The target was a bacterial VapC family toxin, from a type II toxin-antitoxin system. Its binding site combined a helix near the N-terminus, exposed strand edges and neighbouring hydrophobic patches. The binder was an 88-residue minibinder.

Target sequence: MRRPPASLERRVKVCIEANEPVAMSAVVYAEIRSGIAIAGNPQRHVESFGRLRAWLPVDDWTVEAAEAYTDICAALKPTGNLIGAMDMLIAAHALALGATLVTNNEKEFGRVPGLKVENWTK

Starting binder: SETEEERRERQRRIIAALRKVMLEELREWRAAGMSKEEMRRRFKREVMAAKRAPVPEPLFSPEVSLSKMSDEELDRVADEVFERLEAE

In silico complex, binder last:
Amino acid sequence: MRRPPASLERRVKVCIEANEPVAMSAVVYAEIRSGIAIAGNPQRHVESFGRLRAWLPVDDWTVEAAEAYTDICAALKPTGNLIGAMDMLIAAHALALGATLVTNNEKEFGRVPGLKVENWTK
Amino acid sequence: SETEEERRERQRRIIAALRKVMLEELREWRAAGMSKEEMRRRFKREVMAAKRAPVPEPLFSPEVSLSKMSDEELDRVADEVFERLEAE
């Protein structure tokens, strides 16, 4: 993982200061951390992840997320519109929290009924 | 859905937060020896970049009033923050 952009860190600090916290799912944590471990824990990537964690909170995946996951499966599986397995878990987590999911991958996540999606590059 | 008053209150909070965070950064740049001209030029660029920060991985966010601010509003806030720094 490369160093996160200063503009993102700044935006997250503004959100926290305004009491509108930004966070990542523990599922996203697992994706990032496992990728670093698979690469042999390069020092640069371990340090970059440590810096990210200093200002970006992680939300635990919950039973409420599991219930939302069942709703997504019921909505998407009969129509053949399933998205990637990890993306399903992330979307379920956002729905359970009533949170907006910020992503550059609007095409995949836009298929999830009821999920609020933003792309901050737009 | 959010009422008009709720939207305005959220916007006031995000603007106040933006001012505070940006002023702290300006003080850090000044302490690091950046000239006033460099600070003014960089500051406007960095404020605009914060509005459109790309994310490498998905994030959870409330509805964020910063995304809904016009570029003109952001530019005005940037000028106000810089003037506060100069008054110090």

Every structure and binding outcome here came from computation, and none from measurement. Initially, two binder helices faced the target's Arg10 to Glu20 region, while a loop and short strand ran across the site, pairing with the backbone of target Ala23, Thr100 and Val102. Each mutant was made from the current lead and compared with it.

## Mutant 1: Ala53Pro

Ala53Pro appeared to improve predicted binding. In the binder's loop, alanine had touched target Ser7 and Leu8. Proline kept both and added target Arg11 and Trp120, although binder Val55 lost some packing. The ring probably supplied nonpolar surface while stiffening the loop. This became the current lead.

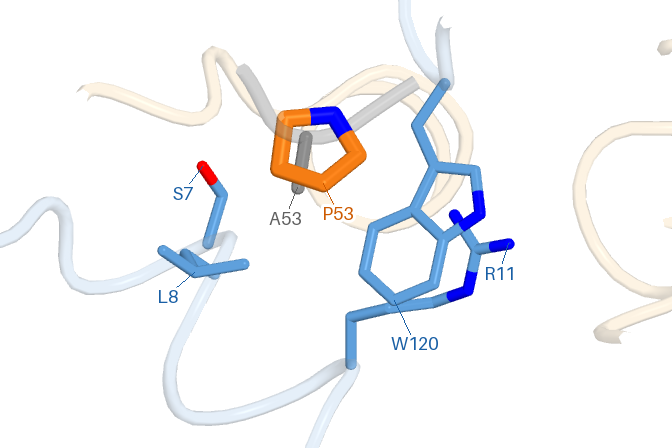
Ala53Pro with the old side chain in gray, the new one in orange, and target Ser7, Leu8, Arg11 and Trp120 in blue. Each close-up shows one of several predicted models, with close polar atoms joined by dashes; the text counts only contacts that most of the models share.

## Mutant 2: Leu59Gln

For Leu59Gln, the model indicated much weaker binding. This strand leucine had packed against target Leu56 and paired its backbone with target Val102. The mutant could not be placed reliably, suggesting that a polar amide suited this hydrophobic spot poorly.

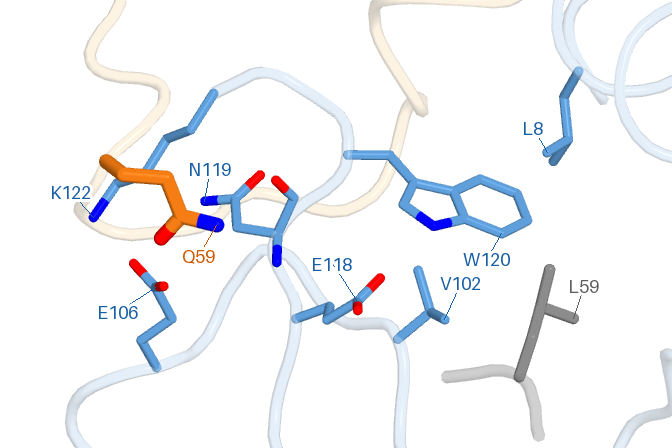
Leu59Gln overlaid on the earlier pose, near target Leu8, Val102 and Trp120.

## Mutant 3: Arg52Tyr

When Arg52Tyr was introduced, predicted binding improved. The loop arginine had touched target Thr121, and tyrosine reached target Lys122 as well. An aromatic ring can lie along lysine's hydrocarbon stem without charge repulsion, which may have outweighed a salt bridge lost between binder Arg10 and target Glu20. The change was kept.

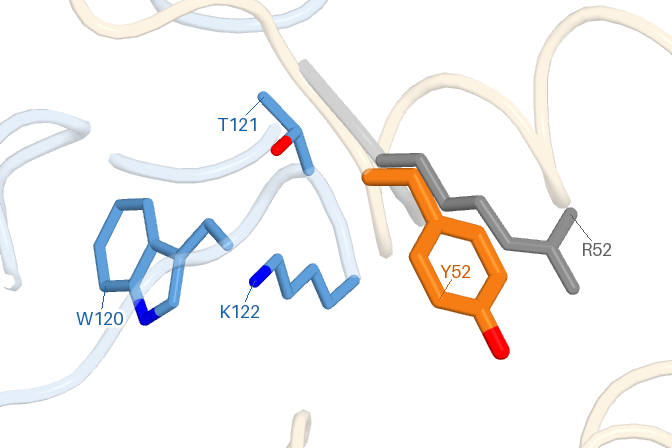
Arg52Tyr beside target Trp120, Thr121 and Lys122.

## Mutant 4: Phe43Val

The Phe43Val mutant's predicted affinity was far below the current lead's. Phe43, in the second helix, had no stable contact with the target, yet the mutant had no dependable pose. Interface contacts did not explain this.

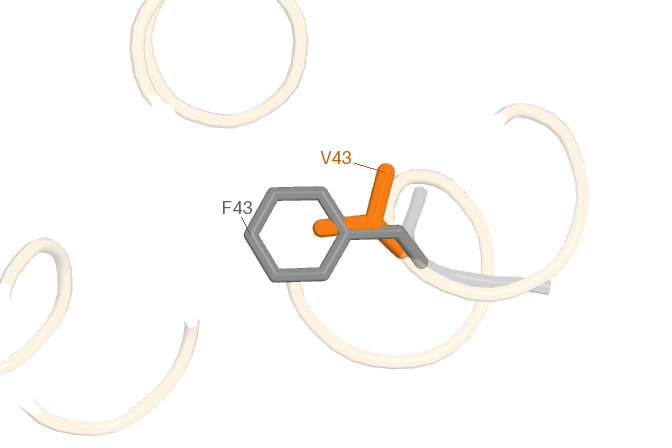
Phe43Val, with no target residue close enough to draw.

## Mutant 5: Glu63Asp

With Glu63Asp, the complex was expected to be much less stable. The loop glutamate had packed against target Glu20, which the shorter aspartate only grazed. Charge was unchanged, and this small loss hardly accounted for the size of the effect.

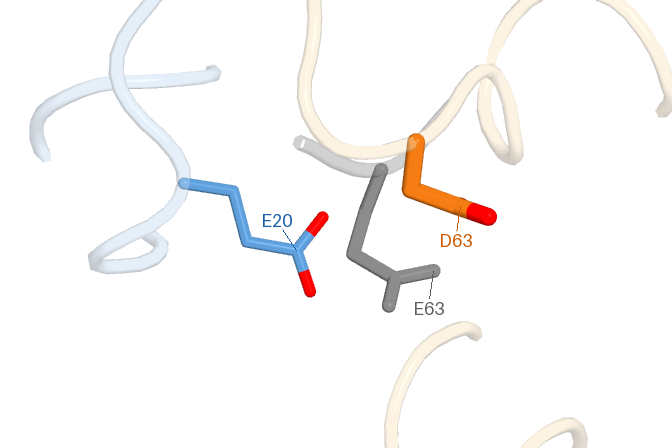
Glu63Asp near target Glu20.

## Mutant 6: Pro54Ser

Pro54Ser appeared to impair predicted binding severely. The loop proline had rested against target Pro5, and with serine no convincing pose emerged. Both the ring-to-ring contact and proline's backbone restraint may have mattered.

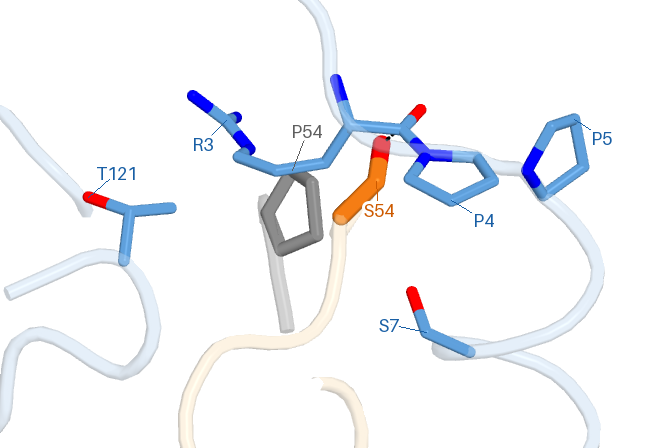
Pro54Ser near target Pro4, Pro5 and Ser7.

## Mutant 7: Phe60Trp

The model returned much weaker binding for Phe60Trp. From the strand, phenylalanine had nestled among target residues including Met24, His93, Ala94, Leu97 and Leu101. The mutant's placement was uncertain, plausibly because the indole was too large for this pocket.

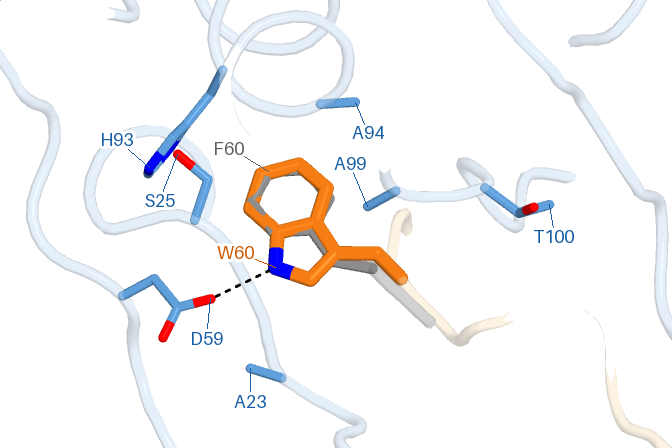
Phe60Trp among target Ala23, His93, Ala94 and Ala99.

## Mutant 8: Arg13Lys/Glu63Asp

Introducing Arg13Lys/Glu63Asp weakened predicted binding. In the first helix, lysine merely brushed target Ala18, as arginine had in the current lead. Asp63 exchanged packing on target Glu20 for a salt bridge with target Lys116. The setback was milder than with Glu63Asp alone, but the new ion pair brought no net gain.

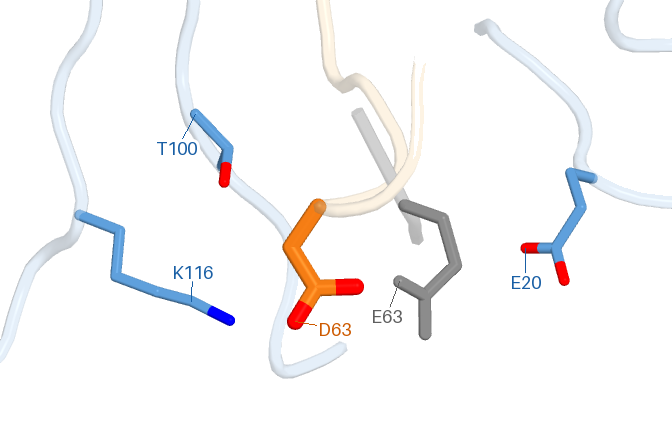
Glu63Asp with target Glu20, Thr100 and Lys116.

## Mutant 9: Val64Ile

Computed affinity was far lower with Val64Ile. The loop valine had packed on target Thr100 and Glu118, whereas isoleucine lay against target Trp120. Some contacts formed elsewhere, but binder Pro58 lost target Phe109. One extra carbon may have displaced a closely fitted loop.

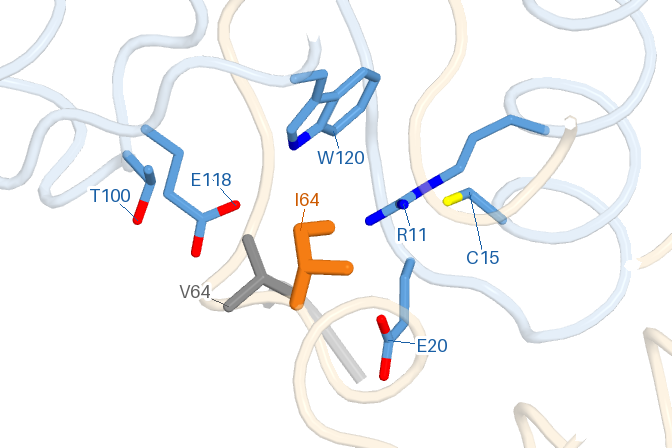
Val64Ile near target Thr100, Glu118 and Trp120.

## Mutant 10: Leu59Trp

Once the binder acquired Leu59Trp, the modelled complex was much less stable. Leucine had fitted among target Leu8, Val22, Met24 and Leu56, while tryptophan gave no trustworthy pose. Taken with the glutamine result, this suggested that both size and hydrophobicity mattered here.

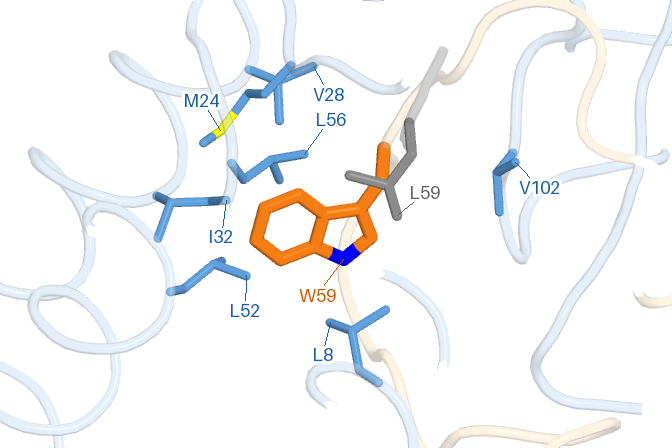
Leu59Trp among target Leu8, Met24, Leu56 and Val102.

## Mutant 11: Ala50Thr/Pro62Ala

Ala50Thr/Pro62Ala appeared to strengthen predicted binding. In the second helix, Ala50 had touched only target Arg10. Threonine packed on target Arg10 and Arg11, hydrogen bonding to the first and, through a backbone contact, to the second. In the loop, Ala62 gave up most of proline's packing on target Glu20 and Pro21. Neither change was tested alone, and both were carried forward.

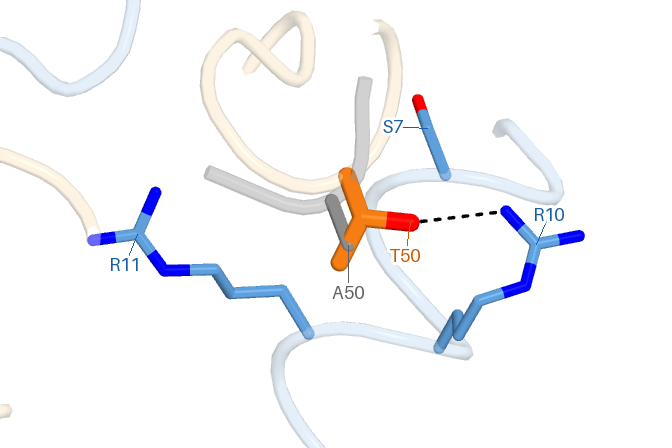
Ala50Thr beside target Ser7, Arg10 and Arg11.

## Mutant 12: Tyr52Arg/Glu63Arg

Model output for Tyr52Arg/Glu63Arg showed greatly impaired binding. Position 52 moved from target Lys122 back to target Thr121. Glu63 had no persistent partner in the current lead, and arginine scarcely reached target Glu20 despite their opposite charges. Losing the tyrosine probably contributed, given mutant 3, though the effects were not separated.

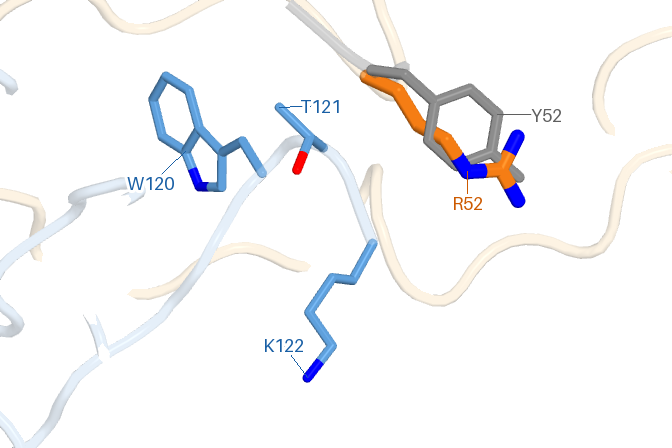
Tyr52Arg beside target Trp120, Thr121 and Lys122.

## Mutant 13: Arg13Leu/Val21Thr/Ala62Gln

When Arg13Leu/Val21Thr/Ala62Gln was introduced, predicted binding fell sharply. Arg13 had bonded to the backbone of target Ala18 and formed a salt bridge with target Glu20, neither possible for a leucine side chain. Val21 had packed on target Val14, and Ala62 had skimmed target Pro21. With no reliable pose, no single change could be blamed.

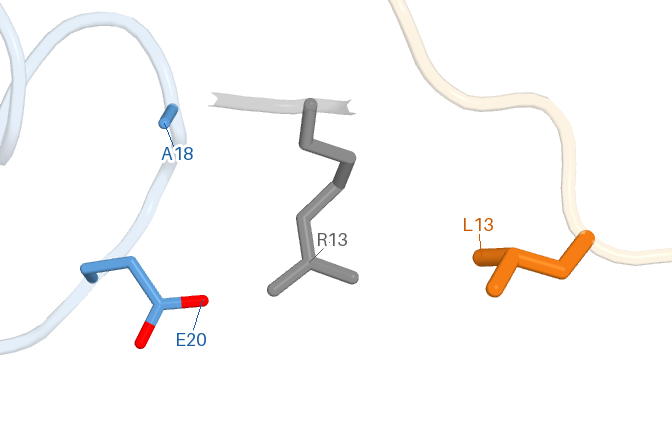
Arg13Leu overlaid on the earlier pose, near target Ala18 and Glu20.

## Mutant 14: Ser61Val

The Ser61Val mutant's predicted affinity was lower than the current lead's. Valine preserved the strand's backbone pairing with target Thr100 and added packing on target Thr100 and Val102. However, binder Pro58 lost target Leu101 and Phe109, and binder Phe60 lost target Met24. The local gain may have cost the neighbours their fit.

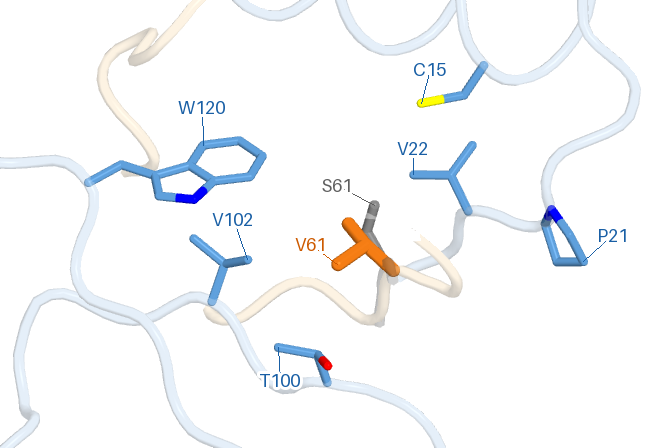
Ser61Val near target Val22, Thr100 and Val102.

## Mutant 15: Arg13Glu/Ala17Gln/Glu57Asp

With Arg13Glu/Ala17Gln/Glu57Asp, the complex was expected to be far less stable, and its pose was unresolved. Glu13 put an acid where arginine had paired with target Glu20. Glutamine enlarged a helix residue lying against target Val14, Glu17 and Ala18, and aspartate shortened a loop residue that had reached target Val28 and Ile32. Any of these could have contributed.

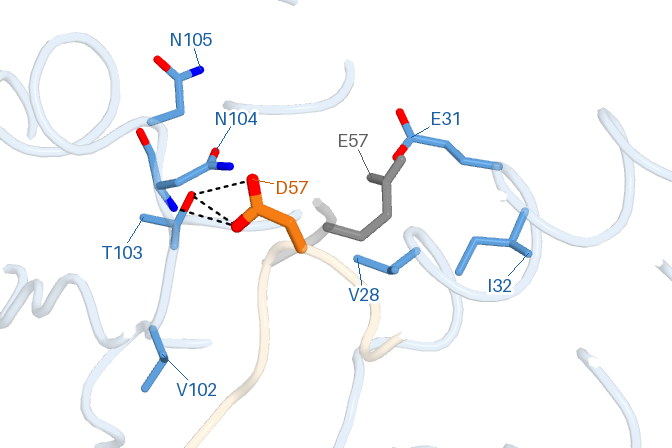
Glu57Asp near target Val28, Glu31 and Ile32.

## Mutant 16: Ala17Asn/Pro54Val

Ala17Asn/Pro54Val appeared to impair predicted binding heavily. Both new residues kept their predecessors' partners, target Val14, Glu17 and Ala18 for position 17 and target Pro5 for position 54. Elsewhere, binder Lys20 lost its salt bridge with target Glu17, and binder Pro58 lost target Phe109. Crowding between helices or a looser loop could have been responsible.

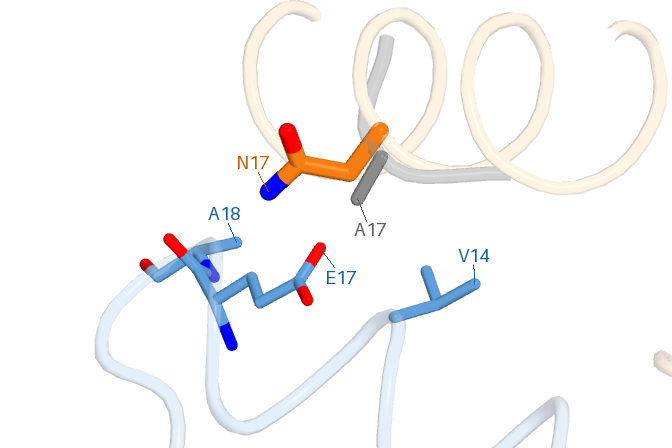
Ala17Asn facing target Val14, Glu17 and Ala18.

## Mutant 17: Arg13Asn/Phe43Val/Ser61Val

For Arg13Asn/Phe43Val/Ser61Val, the model indicated improved binding, and all three changes were kept. Asn13 gave up arginine's polar bonds and only brushed target Ala18, while position 43 remained away from the target. Val61 added packing on target Thr100 and Val102, and binder Tyr52 reached target Trp120, but binder Thr50 lost target Arg10. Two of these changes had fared poorly alone, so their effects seemed to depend on context. The contacts did not explain the reversal.

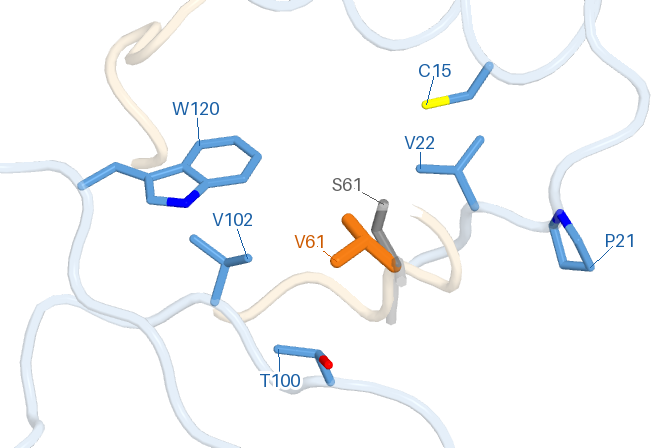
Ser61Val with target Pro21, Thr100 and Val102.

## Mutant 18: Phe60Trp

When Phe60Trp was introduced into this lead, predicted binding weakened greatly. Tryptophan retained backbone pairing with target Ala23 but lost target Ser25, His93, Ala94 and Leu101, touching target Pro21 and Asp59 instead. The larger ring apparently could not sit as deeply as phenylalanine.

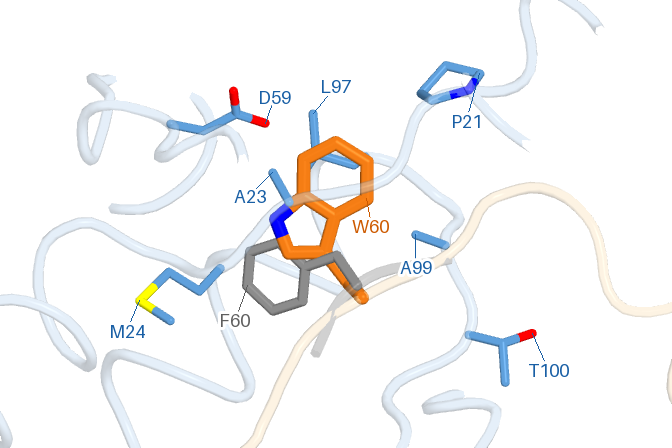
Phe60Trp near target Pro21, Ala23, Asp59 and Leu97.

## The design and its interface

The best design was mutant 17, carrying Arg13Asn/Phe43Val/Ala50Thr/Arg52Tyr/Ala53Pro/Ser61Val/Pro62Ala. Its predicted binding was far better than the starting binder's, and its interface was modelled with confidence.

Final binder: SETEEERRERQRNIIAALRKVMLEELREWRAAGMSKEEMRRRVKREVMATKYPPVPEPLFVAEVSLSKMSDEELDRVADEVFERLEAE

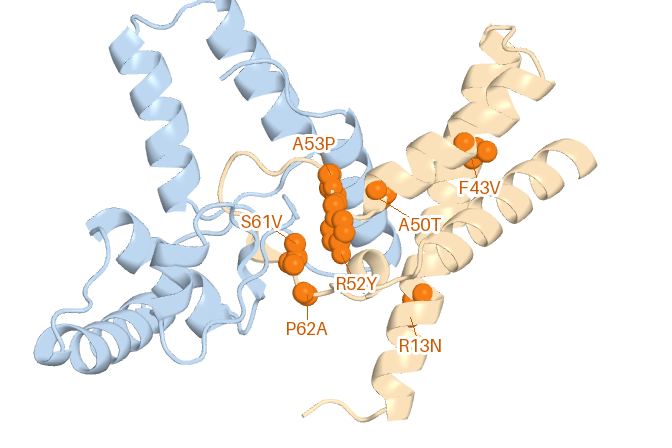
The whole final complex, with the target pale blue, the binder pale orange and the side chains that differ from the start as orange spheres.

The predictions favored a binder strand paired with target Ala23, Thr100 and Val102, with closely fitted hydrophobic side chains: leucine at 59 against target Val22 and Leu56, and phenylalanine at 60 against target His93, Ala94, Leu97 and Leu101. In the flanking loops, they favored an aromatic ring at 52 beside target Trp120 and Lys122, prolines at 53 and 54 near the target's N-terminus, and valine at 64.

On the binder's helices, the favored design placed small or nonpolar residues at 17, 18 and 21 against target Val14, with Lys20 pairing with target Glu17, and Glu25 and Glu46 with target Arg10. Asn13, Val43, Thr50, Val61 and Ala62 were supported only in combination.

The predictions argued against tryptophan at 59 or 60, glutamine at 59, replacing Pro54, shortening Glu63 and enlarging Val64. Above all, they favored preserving the fit of the strand and its loops over adding contacts that displaced neighbours.